# Designing a nanobody against a DUF5615 protein

The target is a DUF5615 domain-containing protein from Candidatus Roizmanbacteria, or possibly one domain of it. The site spans its C-terminal strands and the neighbouring helices and loops, which the nanobody meets mainly through CDR1 and CDR3.

Target sequence: MKFLVDENIPHSLIAFFIEKNYEILDVKNSKYHQANDEELSDLSVKENYIIITFDKDFLGIKKKQKQLRCIILNLSTLDVDYLKSYLEILFKKHKNILEKNNFLIFCKRDELVVF

Starting nanobody: DVQLVESGGGLVQAGGSLRLSCAASGFTSDFLPMYWGRQAPGKGREWVSGINGDGSDTAYASSVKGRFTISRDNAKNTLYLQMNNLKPEDTALYYCVKEYLTISIRTGSVKPHYYWGQGTQVTVSS

In silico complex, binder last:
Amino acid sequence: MKFLVDENIPHSLIAFFIEKNYEILDVKNSKYHQANDEELSDLSVKENYIIITFDKDFLGIKKKQKQLRCIILNLSTLDVDYLKSYLEILFKKHKNILEKNNFLIFCKRDELVVF
Amino acid sequence: DVQLVESGGGLVQAGGSLRLSCAASGFTSDFLPMYWGRQAPGKGREWVSGINGDGSDTAYASSVKGRFTISRDNAKNTLYLQMNNLKPEDTALYYCVKEYLTISIRTGSVKPHYYWGQGTQVTVSS
């Protein structure tokens, strides 16, 4: 699995992905650092990335781009351990959902919502 | 915001056929199940038929098995119910139903939840 993270994702969370041997594109530190959300969406579909973002504008993008595979973090932004907990649940117990051709996962305080 | 819009209902004589459609829009996925339910006059809602995400597994209530066929077209986000050999007992408001999931962050437990449409009326005359 390959992940694309936007500029608001904490650095220590990127280290978590590397530790798990997942490929990650950190947009902030890549040639795509100035790409808008639609450009990132097109890249993710073309190159088979799962987008992880705090940006709720991706809800609108998902309606337009059905092929998008997207995890939206609707959380307070600074608790890295809490963010890791969401990803641990997905990777360990629900990897089959992440392997689907398209999805939207909306992360809320106590639960994930899978559409 | 998931929206489900049923169509294809109407008045039909016993022994006849109808094909119901349900257009899904909003946050939809191809891998979660969809269902048809119905509510006859003076009765509670009952399950009619279900289909898994890729369409490979279907199930039917005993009262409709062999007469009704559920199918889905994921490219069009549309669910269908082909109803053959209709009986007066099939008279009901027919609902499209789409599953979504919640997963507890604390336990990892998965719970299904459902969006329901407004329904389309099927009336079978003798």

Every structure and effect here comes from comparing computed models of the interface, and none is measured. Numbering runs sequentially along each chain, without an antibody scheme. Each step makes swaps in the parent, the best design so far. Swapped residues always belong to the binder.

## 1. Positions 31, 101 and 104

This step puts leucine in place of Phe31, tyrosine in place of Leu101 and glycine in place of Ser104. Phe31 rests on target Lys100 and Val114, Leu101 pairs backbones with target Val114, and Ser104 grazes the site. Is the target held more firmly?

No, less firmly, by prediction. The pose shifts, Leu31 moves to target Lys63 and Phe115, and the backbone bond at 101 disappears, which may loosen the pairing of strands.

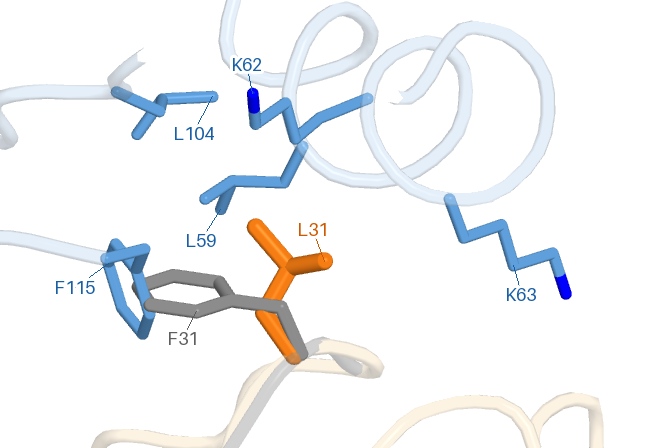
Leucine in place of Phe31 near target Lys63 and Phe115, with the old binder laid onto the new pose (old side chain gray, new orange, target blue). Only one of the repeated predictions is pictured each time, with dashes for its possible hydrogen bonds; only those that persist from model to model count as bonds in the text.

## 2. Positions 30 and 31

Next come asparagine in place of Asp30 and alanine in place of Phe31. Asp30 forms a salt bridge with target Lys66 and a hydrogen bond with target Asn102. Should binding hold, rise or fall?

It is likely to fall. Asn30 only brushes target Asn102, and Ala31 hardly reaches target Lys100. Losing a charge and a ring together probably weakens CDR1's grip.

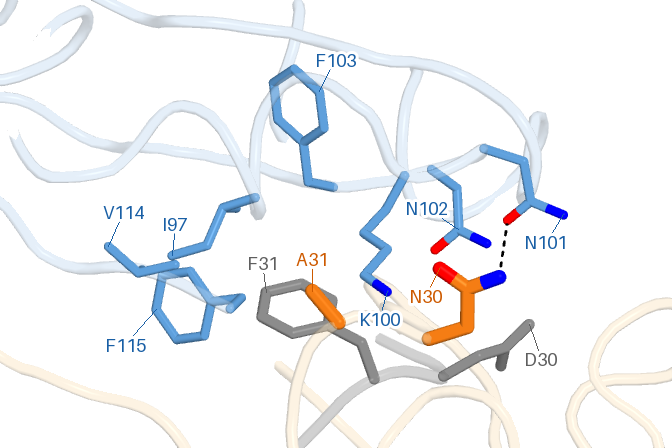
Alanine in place of Phe31 and asparagine in place of Asp30, near target Lys100, Asn102 and Val114.

## 3. Positions 31 and 103

Take tyrosine in place of Phe31 and methionine in place of Ile103. Ile103 lies against target His94, Leu112 and Val114, pairing backbones with Leu112. Do we lose affinity?

Yes, predicted affinity falls sharply, and no reliable pose emerges. Branched isoleucine favors strand geometry, which flexible methionine may support less well, though the added hydroxyl at 31 could also matter.

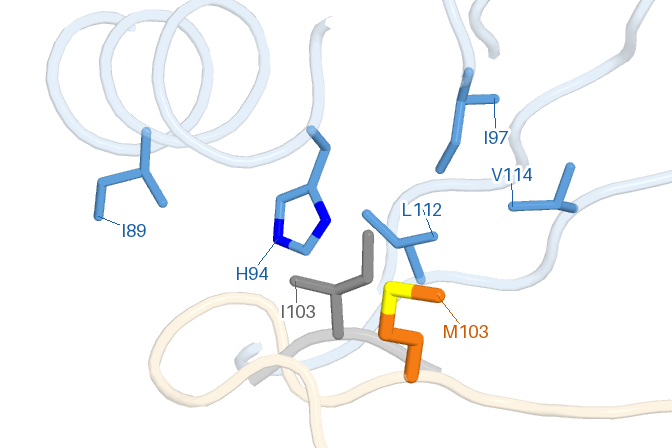
Methionine in place of Ile103, near target His94, Leu112 and Val114.

## 4. Positions 29 and 105

The swaps are glycine in place of Ser29 and tryptophan in place of Ile105. Ser29 skims target Asn102 and Phe115. Ile105 nestles against target Ser85, Tyr86, Ile89 and Asp110, pairing backbones with Asp110. Would this mature affinity?

No, it greatly erodes predicted affinity, leaving the binder's placement uncertain. Tryptophan may be too bulky here, and glycine may slacken CDR1.

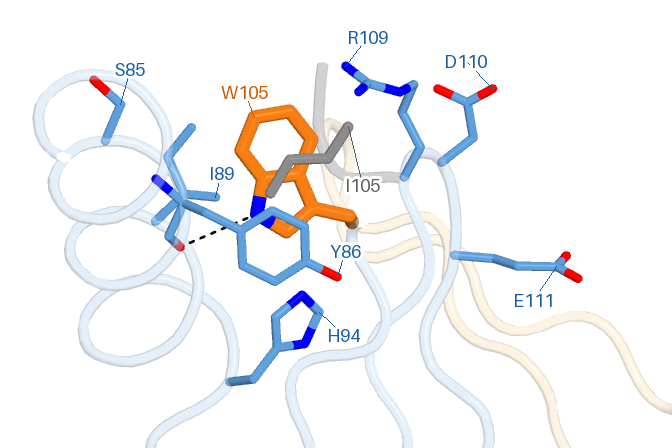
Tryptophan in place of Ile105, near target Tyr86, Ile89 and Asp110.

## 5. Positions 100 and 105

Consider lysine in place of Tyr100, whose ring covers target Val113 and Phe115, and glutamine in place of Ile105. Would you expect a destabilised complex?

Yes, it is likely much less stable, and the model settles on no pose. Both swaps bring polar groups to largely hydrophobic surfaces, a plausible cost.

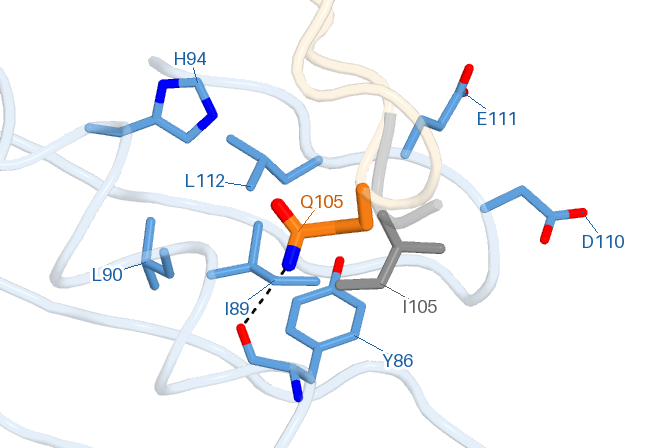
Glutamine in place of Ile105, near target Tyr86, Ile89 and Leu112.

## 6. Positions 30 and 107

Here we have phenylalanine in place of Asp30, the partner of target Lys66, and leucine in place of Thr107, whose backbone bonds to target Lys93. Is the grip firmer than the parent's?

No, it is predicted to be far weaker, with no dependable pose. Phenylalanine cannot reproduce aspartate's polar bonds, though leucine's share is unknown.

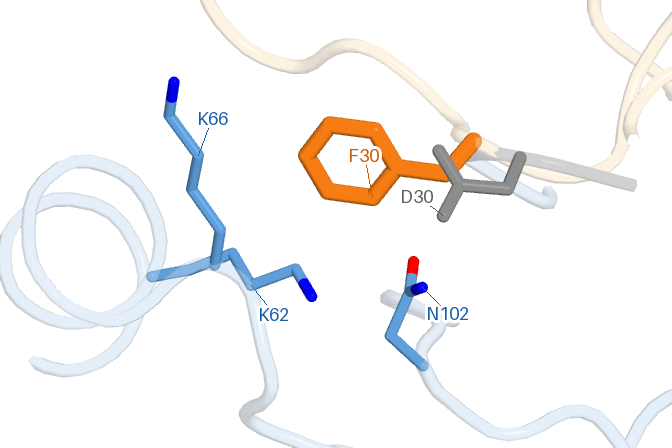
Phenylalanine in place of Asp30, near target Lys62, Lys66 and Asn102.

## 7. Positions 30, 103 and 108

This variant has serine in place of Asp30, histidine in place of Ile103 and phenylalanine in place of Gly108, whose backbone bonds to target His94. Does it keep, gain or lose binding?

It likely loses a great deal, and its position is unresolved. The lost charge, a polar ring on hydrophobic surface and bulk replacing glycine could each contribute.

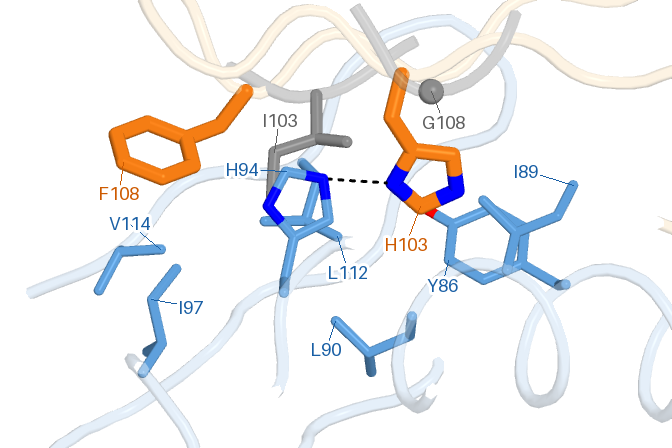
Histidine in place of Ile103 and phenylalanine in place of Gly108, near target His94, Leu112 and Val114.

## 8. Positions 29, 32 and 104

Try arginine in place of Ser29, histidine in place of Leu32 and threonine in place of Ser104. Leu32 leans on target Phe115, while both serines touch only lightly. Does this cost affinity?

Yes, modelled affinity drops steeply. His32 still meets target Phe115, but Arg29 finds no lasting partner. The pose shifts, pulling binder Phe27 off target Lys63 and Leu104 and breaking binder Asp30's bond to target Asn102. A displaced CDR1 may explain the drop.

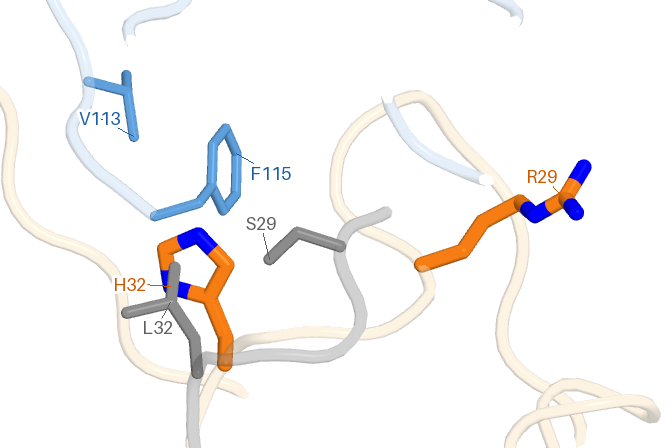
Histidine in place of Leu32 and arginine in place of Ser29, near target Val113 and Phe115, with the old binder laid onto the new pose.

## 9. Positions 100 and 105

Now take isoleucine in place of Tyr100 and leucine in place of Ile105, which sit by target Phe115 and Tyr86 respectively. Is this an affinity-maturing change?

No, predicted affinity erodes badly. Ile100 loses target Val113 and Leu105 loses target Ser85, while their other contacts persist. Shape may matter as well as hydrophobicity, but such small differences hardly explain so large a loss.

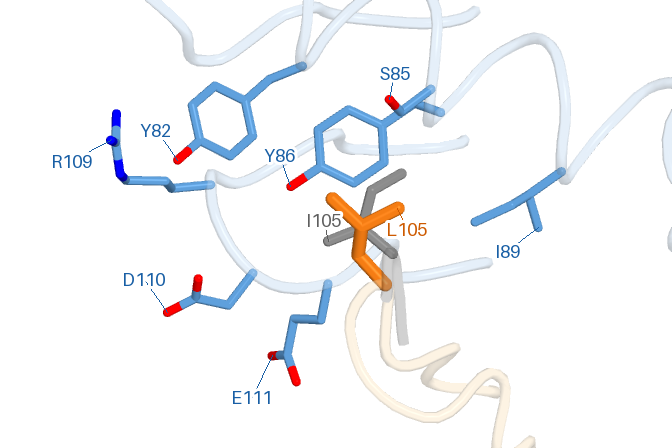
Leucine in place of Ile105, near target Tyr86, Ile89 and Asp110.

## 10. Positions 29, 31 and 101

This step uses aspartate in place of Ser29, leucine in place of Phe31 and aspartate in place of Leu101. The latter two originals both contact target Val114. Is the complex destabilised?

Yes, it likely is. Asp29 and Leu31 settle by target Leu59 and Phe115, crowding into a patch where binder Phe27 loses contacts. As in step 1, the pose shifts and the backbone bond at 101 goes. A new salt bridge from binder Asp30 to target Lys63 apparently cannot compensate.

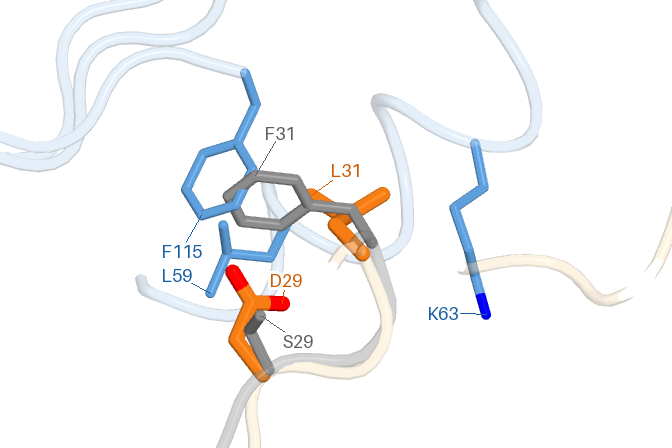
Leucine in place of Phe31 and aspartate in place of Ser29, near target Leu59, Lys63 and Phe115, with the old binder laid onto the new pose.

## 11. Positions 103 and 108

Put tryptophan in place of Ile103 and tyrosine in place of Gly108, both neighbours of target His94. Does the target end up more firmly bound?

No, much less firmly in the prediction, which offers no trustworthy pose. The large rings may overcrowd this corner.

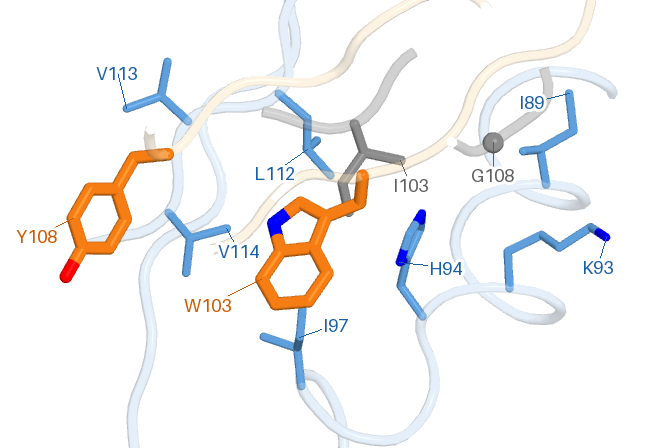
Tryptophan in place of Ile103 and tyrosine in place of Gly108, near target Lys93, His94 and Leu112.

## 12. Positions 30, 31 and 33

Asparagine in place of Asp30 and alanine in place of Phe31 return, with asparagine in place of Pro33, which has no stable target contact. What should happen to binding?

It likely declines, as in step 2. Asn30's backbone bonds to target Asn102 and Ala31 meets target Lys100, but Asn33 stays unengaged. Removing proline does not appear to offset the missing charge and ring.

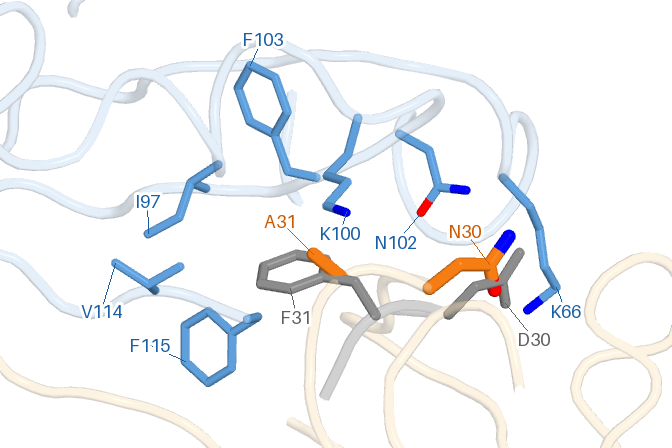
Alanine in place of Phe31 and asparagine in place of Asp30, near target Lys66, Lys100 and Asn102.

## 13. Positions 102 and 105

Next are valine in place of Thr102, which rests on target Glu111, and methionine in place of Ile105, beside target Tyr86 and Ile89. Do we lose affinity?

No, we gain predicted affinity, and this design becomes the parent. Val102 keeps threonine's branched shape and its contact. Met105 gives up target Ser85 but reaches Glu111 and Leu112, retaining the backbone bond. Its flexible, unbranched chain may fit more fully, although neither swap is tested alone.

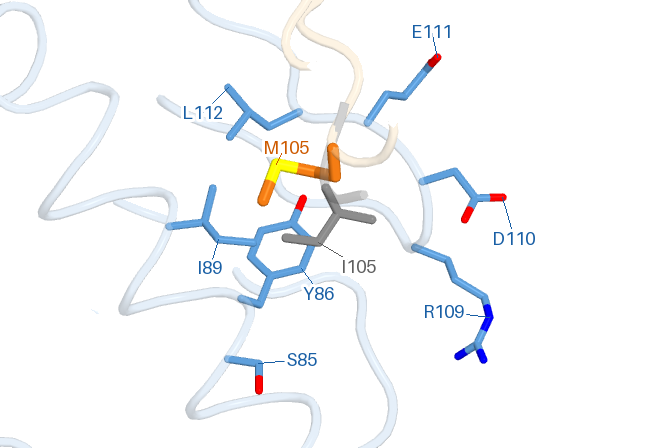
Methionine in place of Ile105, near target Tyr86, Ile89, Glu111 and Leu112.

## 14. Positions 27, 107 and 115

The swaps are tyrosine in place of Phe27, serine in place of Thr107 and phenylalanine in place of Tyr115. Phe27 lies on target Leu59, Lys62, Lys63, Leu104 and Phe115, Thr107 now lacks a steady contact, and Tyr115 meets target Phe115. Would affinity mature?

Yes, by prediction, and all three swaps carry forward into a new parent. Tyr27 keeps its patch except Lys63, Ser107 stays free, and binder Phe115 still meets target Phe115. The aromatic packing survives, but the contacts do not explain the gain.

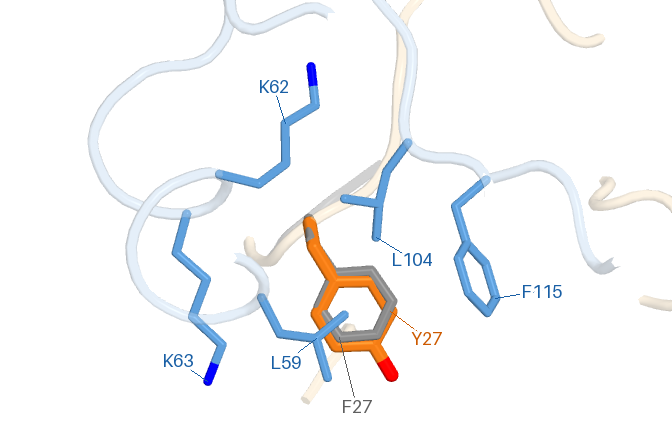
Tyrosine in place of Phe27, near target Leu59, Lys62, Leu104 and Phe115.

## 15. Positions 31, 104 and 112

Consider asparagine in place of Phe31, lysine in place of Ser104 and lysine in place of Pro112. Phe31 now covers target Lys100, Phe103 and Val114, Ser104 grazes target Asp110 and Glu111, and Pro112 has no regular partner. Is the complex destabilised?

No, stability likely stays about the same, so the parent stands. Asn31 bonds to the backbone of target Asn102, Lys104 forms a salt bridge with target Glu111, and binder Lys112 stays free. These polar gains may balance packing lost at binder positions 31, 101 and 103.

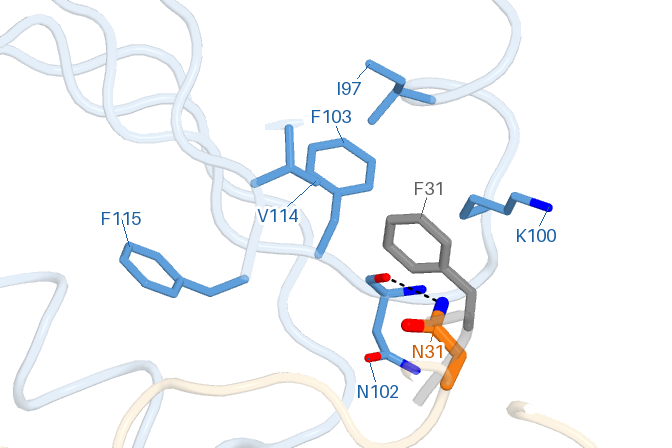
Asparagine in place of Phe31, near target Lys100, Asn102 and Val114.

## 16. Positions 31 and 104

Take only asparagine in place of Phe31, by target Val114, and lysine in place of Ser104, by target Glu111. Is the target held more firmly than by the parent?

No, about as firmly in the model, and the parent stays. The same hydrogen bond and salt bridge appear, suggesting that the swap at 112 matters little.

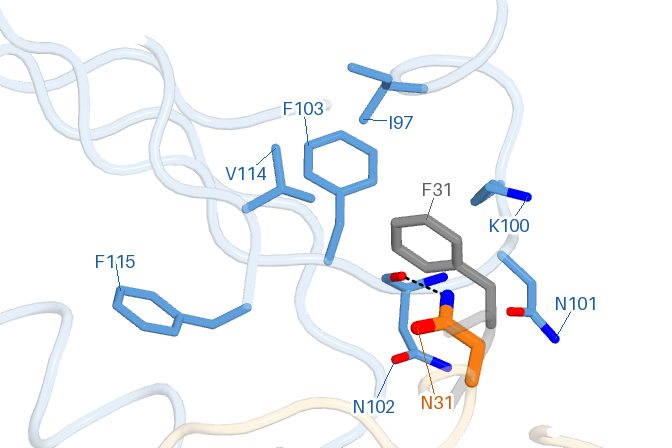
Asparagine in place of Phe31, near target Asn102, Phe103 and Val114.

## 17. Positions 30, 31 and 104

Repeat asparagine in place of Phe31 and lysine in place of Ser104, adding valine in place of Asp30, which bonds to target Asn102 through backbone and side chain. Is binding kept, gained or lost?

Some is likely lost. Lys104 keeps its salt bridge, but Val30 and Asn31 both lose their bonds to target Asn102. Only valine separates this from step 16, so aspartate probably helps hold CDR1 in place.

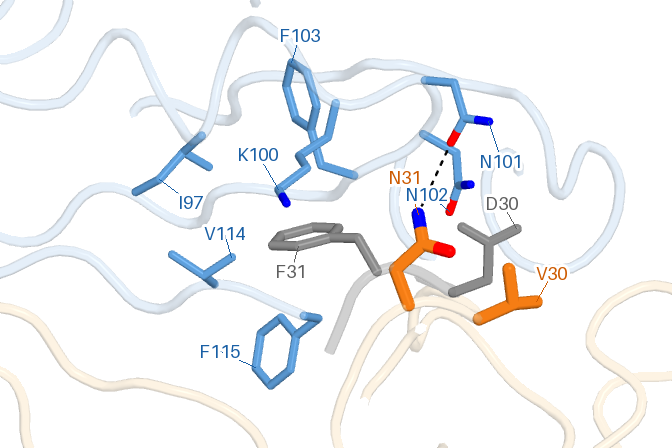
Asparagine in place of Phe31 and valine in place of Asp30, near target Asn101 and Asn102.

## What this target wants

The best design is that of step 14, carrying Tyr27, Val102, Met105, Ser107 and Phe115. It is predicted to bind better than the start, with moderate confidence in its interface.

Final nanobody: DVQLVESGGGLVQAGGSLRLSCAASGYTSDFLPMYWGRQAPGKGREWVSGINGDGSDTAYASSVKGRFTISRDNAKNTLYLQMNNLKPEDTALYYCVKEYLVISMRSGSVKPHYFWGQGTQVTVSS

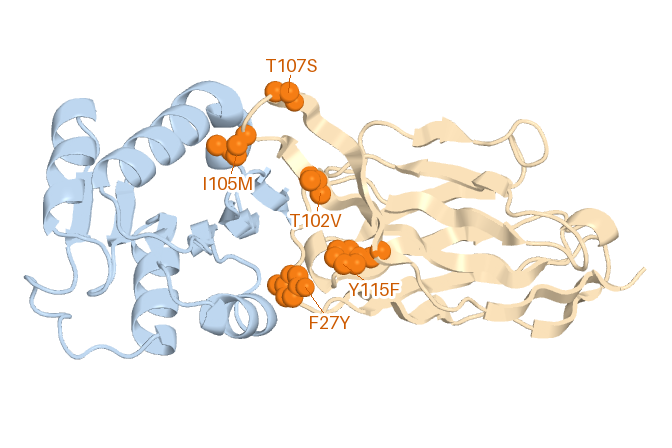
The whole final complex, with the target pale blue, the binder pale orange and side chains that differ from the start as orange spheres.

The predictions favor a CDR3 whose positions 101, 103 and 105 pair backbones with target Val114, Leu112 and Asp110. Along it they favor leucine at 101, isoleucine at 103, and valine at 102 together with methionine at 105. Aromatic rings at binder 27, 100 and 115, with leucine at 32, gather around target Phe115.

Aspartate at 30, facing target Asn102, has the most direct support. Phenylalanine suits 31, although asparagine there with lysine at 104 does about as well.

The predictions argue against replacing Asp30 or Ile103, putting rings at 108, or using tryptophan, glutamine or leucine at 105. Because these swaps come in combinations, most of the warnings remain inferences.